# An antibody Fv against a Bacteroidota plasmid stabilization protein

A short loop between helices poses a mixed chemical problem: its backbone needs hydrogen-bond partners, while the side chains around it range from aromatic to charged. An antibody Fv was varied against such a site on a plasmid stabilization protein from unclassified Bacteroidota. All structures and binding effects described here were predicted by computation, not measured.

Target sequence: MRIILRIKAQKSISDIAEYIENNGFPGTALSFIARIEKFTESLVIFPNKYPICRQQKFTKRSYRCAVFESDYIFVFKAVNNQLIIYNIIHSKRLK

Starting Fv: VH: QVQLLESGAVLARPGTSVKISCKASGFTSTNNALHWVKQRPGQGLEWIGGNNLNSGFTMYDPKFQGRVTITADTSTSTVFMELSSLRSEDTAVYYCARENTSYFDYWGQGTLVTVSS VL: DIQMTQSPSSLSASVGDRVTITCKASQDIYKFVSWYQQKPEKAPKSLIYYADNLADGVPSRFSGSGSGTDYTLTISSLQPEDFATYYCLQFFNYPHTFGGGTKVEIK

Backbone model:
Amino acid sequence: MRIILRIKAQKSISDIAEYIENNGFPGTALSFIARIEKFTESLVIFPNKYPICRQQKFTKRSYRCAVFESDYIFVFKAVNNQLIIYNIIHSKRLK
Amino acid sequence: QVQLLESGAVLARPGTSVKISCKASGFTSTNNALHWVKQRPGQGLEWIGGNNLNSGFTMYDPKFQGRVTITADTSTSTVFMELSSLRSEDTAVYYCARENTSYFDYWGQGTLVTVSS
Amino acid sequence: DIQMTQSPSSLSASVGDRVTITCKASQDIYKFVSWYQQKPEKAPKSLIYYADNLADGVPSRFSGSGSGTDYTLTISSLQPEDFATYYCLQFFNYPHTFGGGTKVEIK
């Protein structure tokens, strides 16, 4: 299954890593990117085990939501042998 | 030059608290995270937690979360570790260490905490 | 928690020997491993960071290698000052965890 990171997801990863580097621990910012890669690989194995997102704008398109490290939500869809990650959102920002 | 200076040895009784310090000096810009590492006599190293001196961000190993408090005074570049409800297994040397991205590049001399009954 | 299984726990060696110490992580740690040397009653000293980078001032006889879950510290020709205890540390995720240590002793 091919992995596709949409532009919004790429920017979210970059923004979160920059925030961690500036406000957390620098080593955490680097390892965050690697942990995202690891989690993304796990999504490919069984994408349908994750629920459809509850938010209406995502439900209409059958996006799934996976919780990562308690604080982040991957918004994604598996279609046409592709895993498409639309965004990664901090759970406090998700309504 | 770059130094991490820890406070002196402590002799404490069970059930009390101890607060030890680590003062950073000679550091340049970006490495503002100090961590605490425990070593019991004859035993290995164990990470306790850390603090970002600029942001105040603090993280702990869950094993220590309920009894350890890490704080900082940014005006003096000093990080503190307070350990409460002391037990005999808390007898250890406590090191502070500076994070350089993916490793600890500078270490304090260690603070011996002895808990005696 | 990520477990770091370090082996051997101790070894005996002579000056000039090649020494190899391994750490195995319970999951992929993407080279987020560092190695430390500790002599009795002294603070640890950094040797290797990010699996294979030599820390400042560390002799070139020390090297690190590995990927995935398996990482190695090598001393190409053991010197008298290298008799110490060695630790690996994973820096991939919290809590950060050390290996159990490897004591290198004179044969």

Residues are numbered sequentially along each chain. The site comprised the target's G24–G27 loop, nearby helical residues from E21 to K38, and E69. Each variant was built on and compared with the best design so far, called the template. The starting Fv had no reliable pose.

## The light-chain loops

Light-chain Y30N, in CDR-L1, left predicted affinity essentially unchanged. Neither the ring nor the small amide gave a dependable pose, and the template was kept.

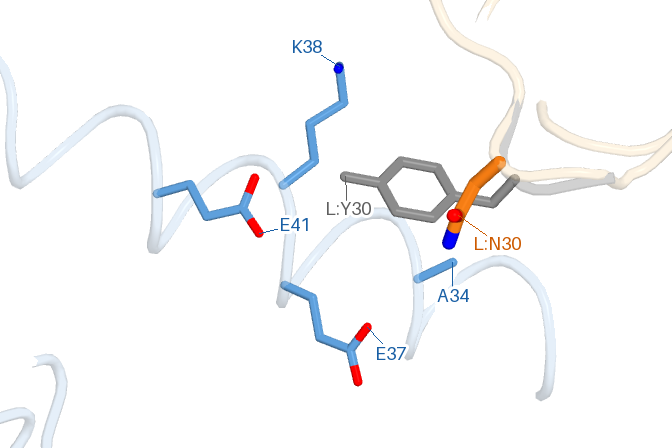
Light-chain Y30N near target A34, E37, K38 and E41, with the old side chain gray, the new one orange and target residues blue. Here and below, any dashes link polar atoms that lie close in one sampled model; some don't hold up in repeat predictions, and the text doesn't count them.

The predicted effect of light-chain F92Y, in CDR-L3, was negative. The pose remained uncertain, so contacts could not explain the cost of the added hydroxyl.

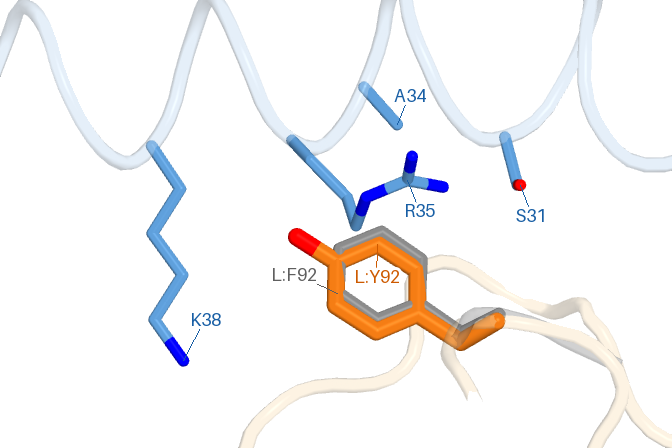
Light-chain F92Y with target S31, A34, R35 and K38.

With light-chain Y94F, also in CDR-L3, the modelled interface improved. A credible pose emerged, in which the new ring packed against target F25 and T28. Removing the hydroxyl may have spared a polar group from burial beside the target's aromatic ring. This variant became the template.

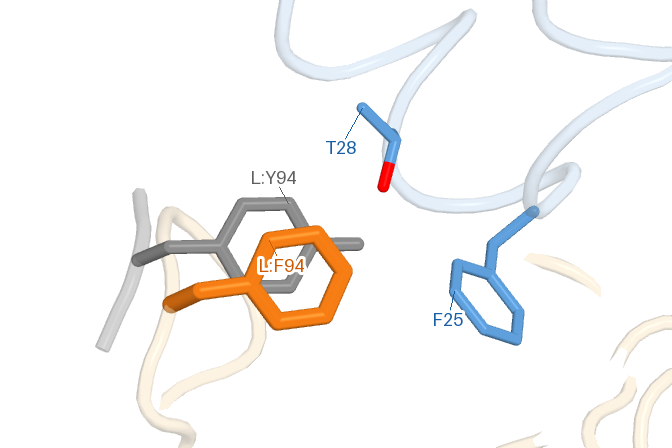
Light-chain Y94F with target F25 and T28.

## CDR-H3 and its light-chain neighbors

Heavy-chain E99N, in CDR-H3, greatly increased predicted affinity. The glutamate had hydrogen-bonded to the backbone of target G27, whereas the asparagine bonded to the backbone of P26 and packed against that proline. Heavy-chain N52 also gained packing on target F25, and heavy-chain S102 formed a backbone-to-backbone hydrogen bond with target P26. A short, neutral amide probably suited this uncharged loop better than a carboxylate, which is costly to strip of water. The change was carried forward.

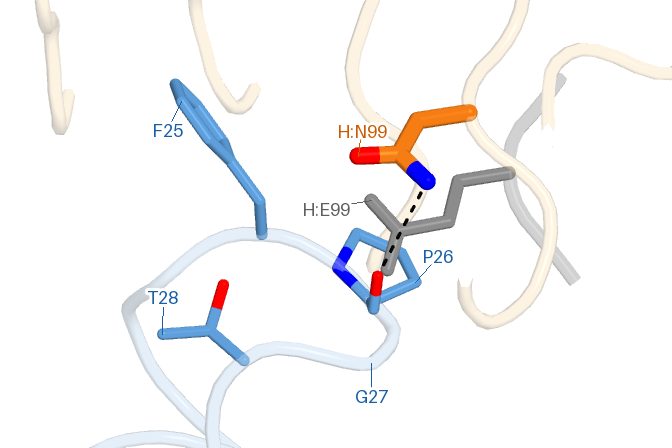
Heavy-chain E99N with target F25, P26, G27 and T28.

Heavy-chain T101I had a neutral predicted effect. Both side chains only grazed target P26, G27 and L30, so the extra hydrophobic bulk apparently found little to cover. The heavy-chain S102 backbone bond disappeared without evident penalty, and the template stayed.

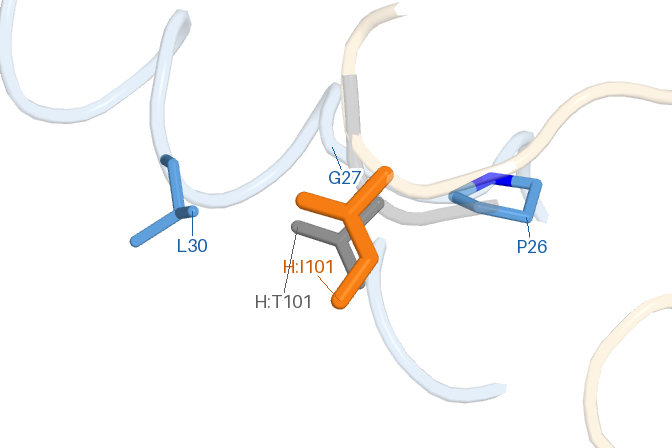
Heavy-chain T101I with target P26, G27 and L30.

Combining heavy-chain N100R with light-chain F91L also left predicted affinity about level. Before and after, the heavy-chain position merely brushed target P26, and the light-chain position brushed target S31. The heavy-chain S102 bond was again lost, and neither change was kept.

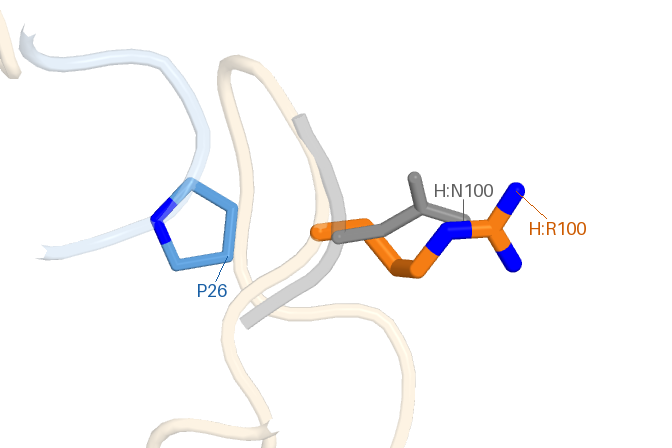
Heavy-chain N100R with target P26.

With light-chain F91L alone, the modelled interface deteriorated sharply. No reliable pose remained, although the phenylalanine had scarcely touched target S31. The ring may have supported the antibody's own loops, but the contacts did not explain why leucine had been tolerated alongside heavy-chain N100R.

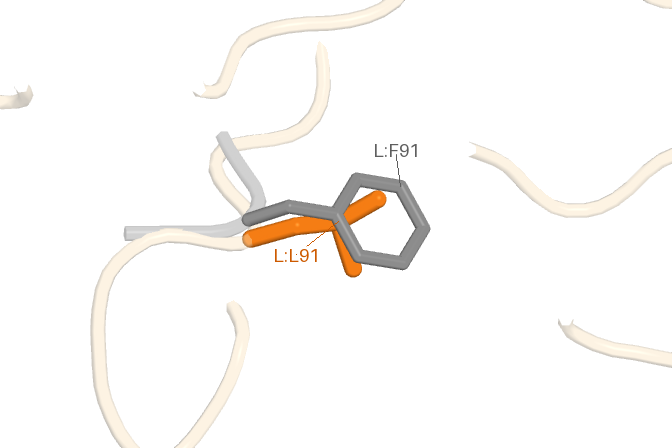
Light-chain F91L, with no target residue close enough to be drawn.

Light-chain H96Y, in CDR-L3, made little difference to predicted affinity. The histidine had no stable target contact, and the tyrosine only just reached target F25 and T28. Meanwhile, heavy-chain N52 lost its packing on target F25, heavy-chain S102 its backbone bond, and light-chain F92 its backbone bond to target S31. The template was retained.

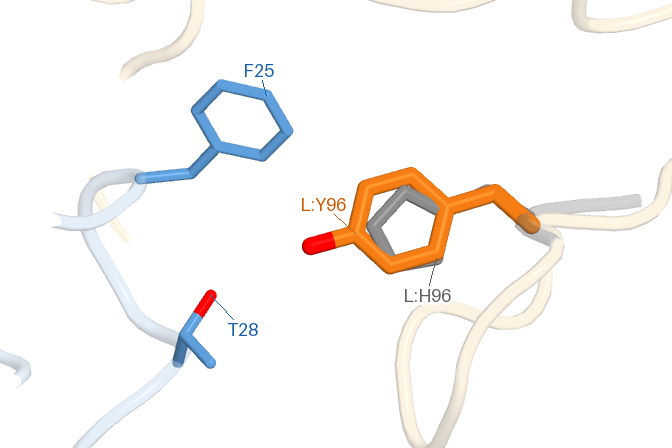
Light-chain H96Y with target F25 and T28.

When light-chain Y30A and H96Y were made together, predicted affinity increased. Light-chain Y30 had packed on target A34 and K38, which the alanine hardly reached, while the new Y96 again skimmed target F25 and T28. Light-chain D28 now packed on target K38 and formed a salt bridge with it. Light-chain Q27 lost its hydrogen bond to that lysine, and the same backbone bonds of heavy-chain S102 and light-chain F92 were lost.

Since H96Y alone had been neutral, removing the ring at light-chain position 30 plausibly helped by letting the aspartate reach the lysine. However, Y30A was never tested alone, and Y30N had not helped the poorly posed starting Fv. Both changes entered the template.

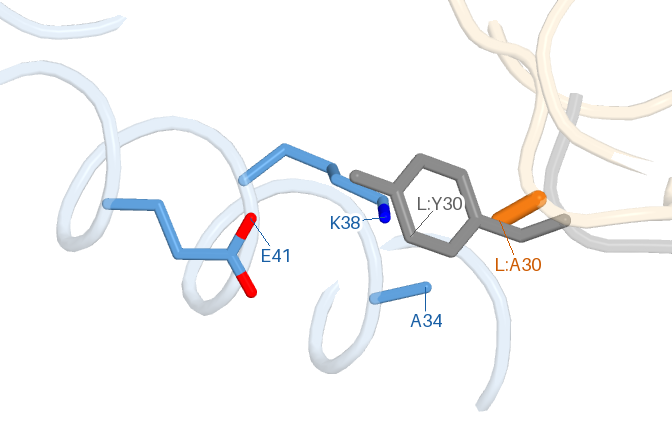
Light-chain Y30A with target A34, K38 and E41.

## CDR-H2 and the flanking contacts

Heavy-chain G50H, in CDR-H2, together with light-chain N93K had a strongly negative predicted effect. The glycine had been in marginal contact with target F25, and the asparagine had packed on target R35 and hydrogen-bonded to E69. The variant had no dependable pose. Crowding by histidine, or a lysine placed beside the target's arginine, could each have been responsible.

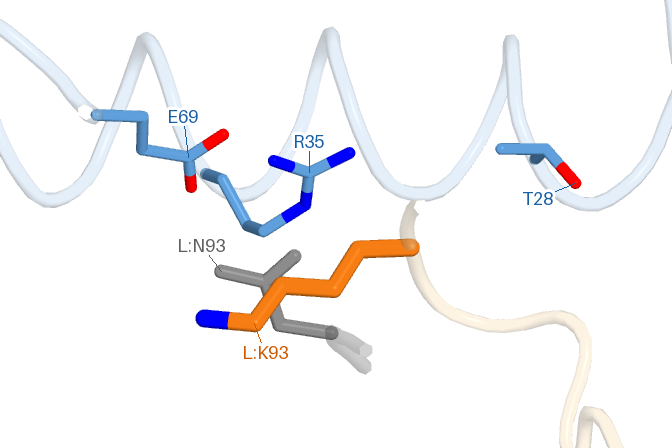
Light-chain N93K with target T28, R35 and E69.

Predicted affinity decreased steeply with heavy-chain N52F. The asparagine had hydrogen-bonded to the backbone of target G24, and the variant could not be placed reliably. A phenyl ring cannot make that bond and may also have been too bulky.

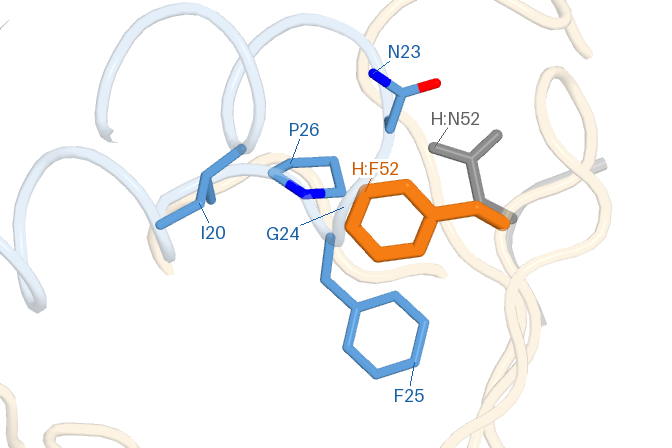
Heavy-chain N52F, laid onto the template's pose, with target I20, N23, G24, F25 and P26.

The modelled interface deteriorated with heavy-chain G50D. Where glycine had lightly touched target F25, aspartate packed on and hydrogen-bonded to target N23, but in a different pose. The new bond apparently did not make up for leaving the earlier arrangement.

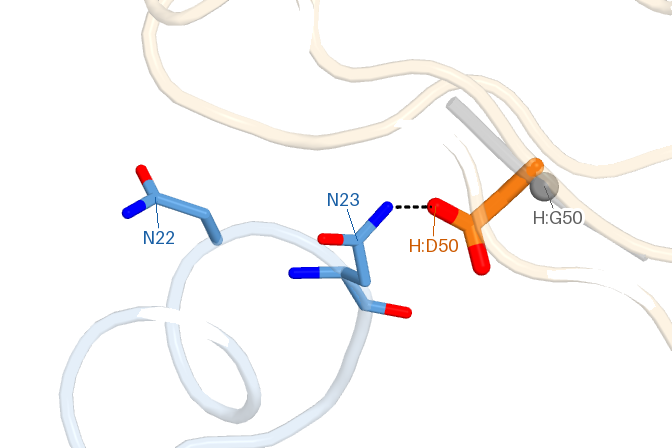
Heavy-chain G50D with target N22 and N23, the template laid onto the new pose.

Heavy-chain S55D decreased predicted affinity. The serine had packed on target N23 and hydrogen-bonded to its backbone. The aspartate packed on target N22 and N23 and bonded to the G24 backbone instead, while heavy-chain F57 gained packing on target N23. Placing a charge against this neutral stretch may have cost more than the added packing returned.

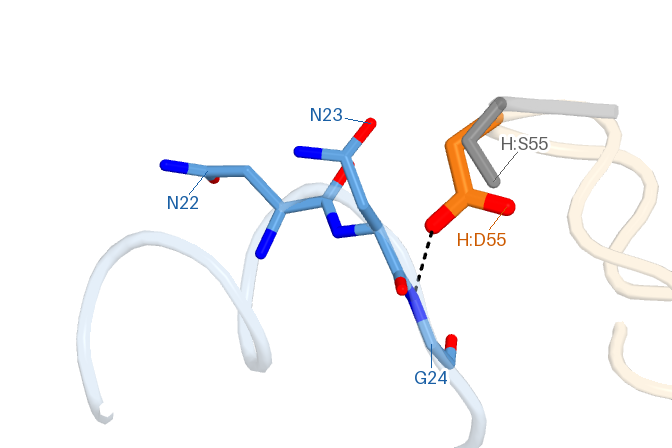
Heavy-chain S55D with target N22, N23 and G24.

For heavy-chain H35Y, in CDR-H1, combined with heavy-chain F57L, the predicted effect was large and negative. Both positions still packed on target F25, but the leucine lacked the phenylalanine's contact with target G24, and heavy-chain N99 no longer packed on target P26. The fit around the loop seemed to have loosened, though neither change could be singled out.

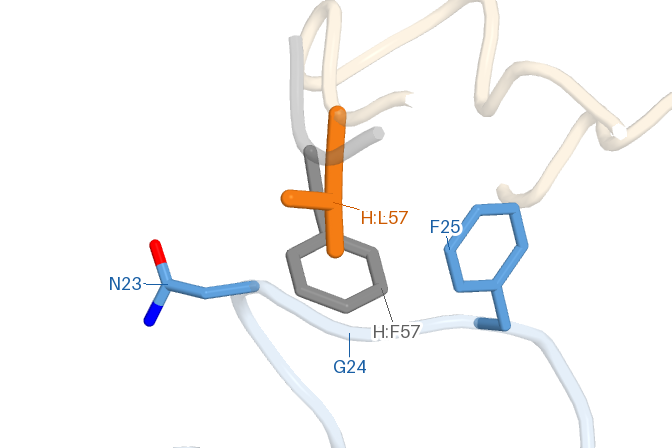
Heavy-chain F57L with target N23, G24 and F25.

Heavy-chain G50L made the modelled interface deteriorate severely. The pose shifted, and the leucine packed on target N23 in place of the glycine's slight contact with F25. Heavy-chain A33, N52 and F57 also gained contacts with target N23. However, heavy-chain H35 lost its packing on target F25, and heavy-chain N52 and S55 lost their bonds to the target backbone. Every variant with a side chain at heavy-chain position 50 had disturbed the pose, suggesting that glycine left room for the target's F25 ring.

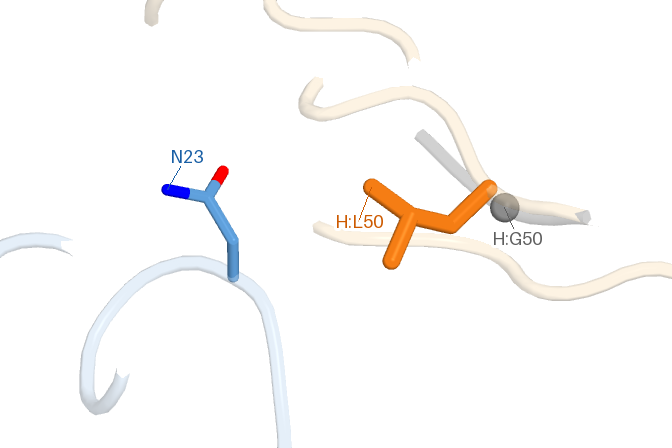
Heavy-chain G50L with target N23, the template laid onto the new pose.

Light-chain F92G caused a large decrease in predicted affinity. The backbone hydrogen bond to target R35 survived, but packing on A34 and R35 vanished with the ring. Given the earlier result with tyrosine, this helical surface appeared to prefer a large, wholly nonpolar partner.

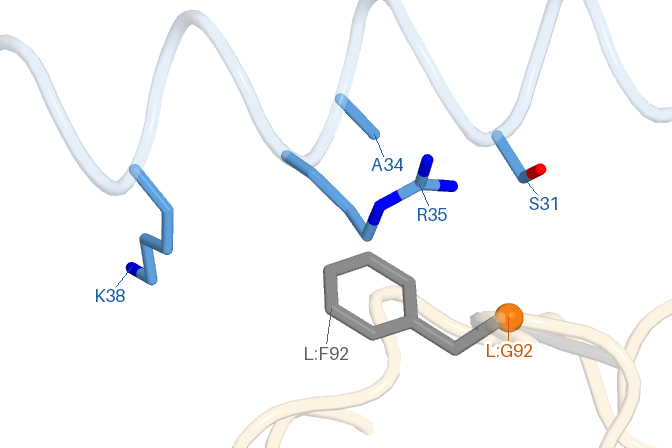
Light-chain F92G with target S31, A34, R35 and K38.

Heavy-chain F57D with heavy-chain T101I had a negative predicted effect. The aspartate kept contact with target F25 but not G24, and the isoleucine, like the threonine, only grazed target P26, G27 and L30. T101I had been neutral on an earlier template, so replacing the ring with a charge was the likelier cause.

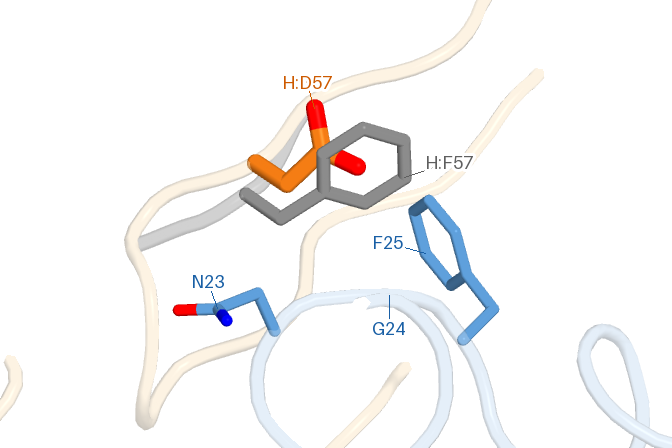
Heavy-chain F57D with target N23, G24 and F25.

## The complex and the target's preferences

The best design carried heavy-chain E99N and light-chain Y30A, Y94F and H96Y. Its modelled interface was confidently placed and greatly improved over the start.

Final Fv: VH: QVQLLESGAVLARPGTSVKISCKASGFTSTNNALHWVKQRPGQGLEWIGGNNLNSGFTMYDPKFQGRVTITADTSTSTVFMELSSLRSEDTAVYYCARNNTSYFDYWGQGTLVTVSS VL: DIQMTQSPSSLSASVGDRVTITCKASQDIAKFVSWYQQKPEKAPKSLIYYADNLADGVPSRFSGSGSGTDYTLTISSLQPEDFATYYCLQFFNFPYTFGGGTKVEIK

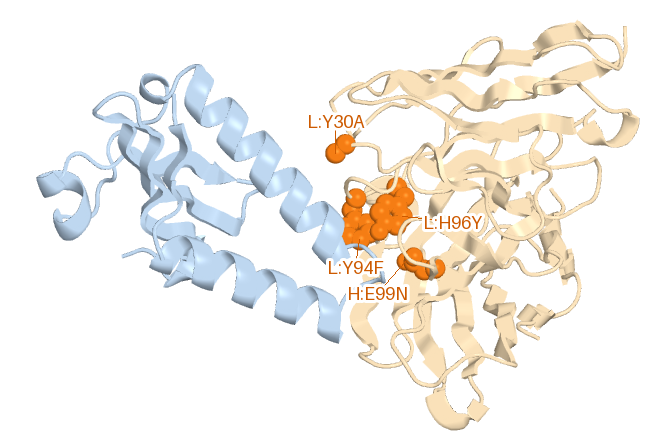
The whole final complex, with the target pale blue, the Fv pale orange and side chains that differ from the start as orange spheres.

The predictions favored enclosing target F25 with heavy-chain A33, H35, F57 and M59 and light-chain F94, while keeping glycine at heavy-chain position 50. Along the target backbone from E21 to P26, they favored small, neutral hydrogen-bonding residues: heavy-chain N31, N52, S55 and N99, of which N31 was not varied.

On the helix, light-chain F32 and F92 supplied aromatic packing across target L30, S31, A34 and R35. Light-chain N93 hydrogen-bonded to target E69, and light-chain D28 paired with target K38, with alanine nearby at light-chain position 30.

The predictions disfavored carboxylates against the target loop, side chains at heavy-chain position 50, a phenyl ring at heavy-chain position 52, and tyrosine at light-chain positions 92 and 94. Removing the rings of light-chain F92, or less certainly light-chain F91 and heavy-chain F57, was also unfavorable.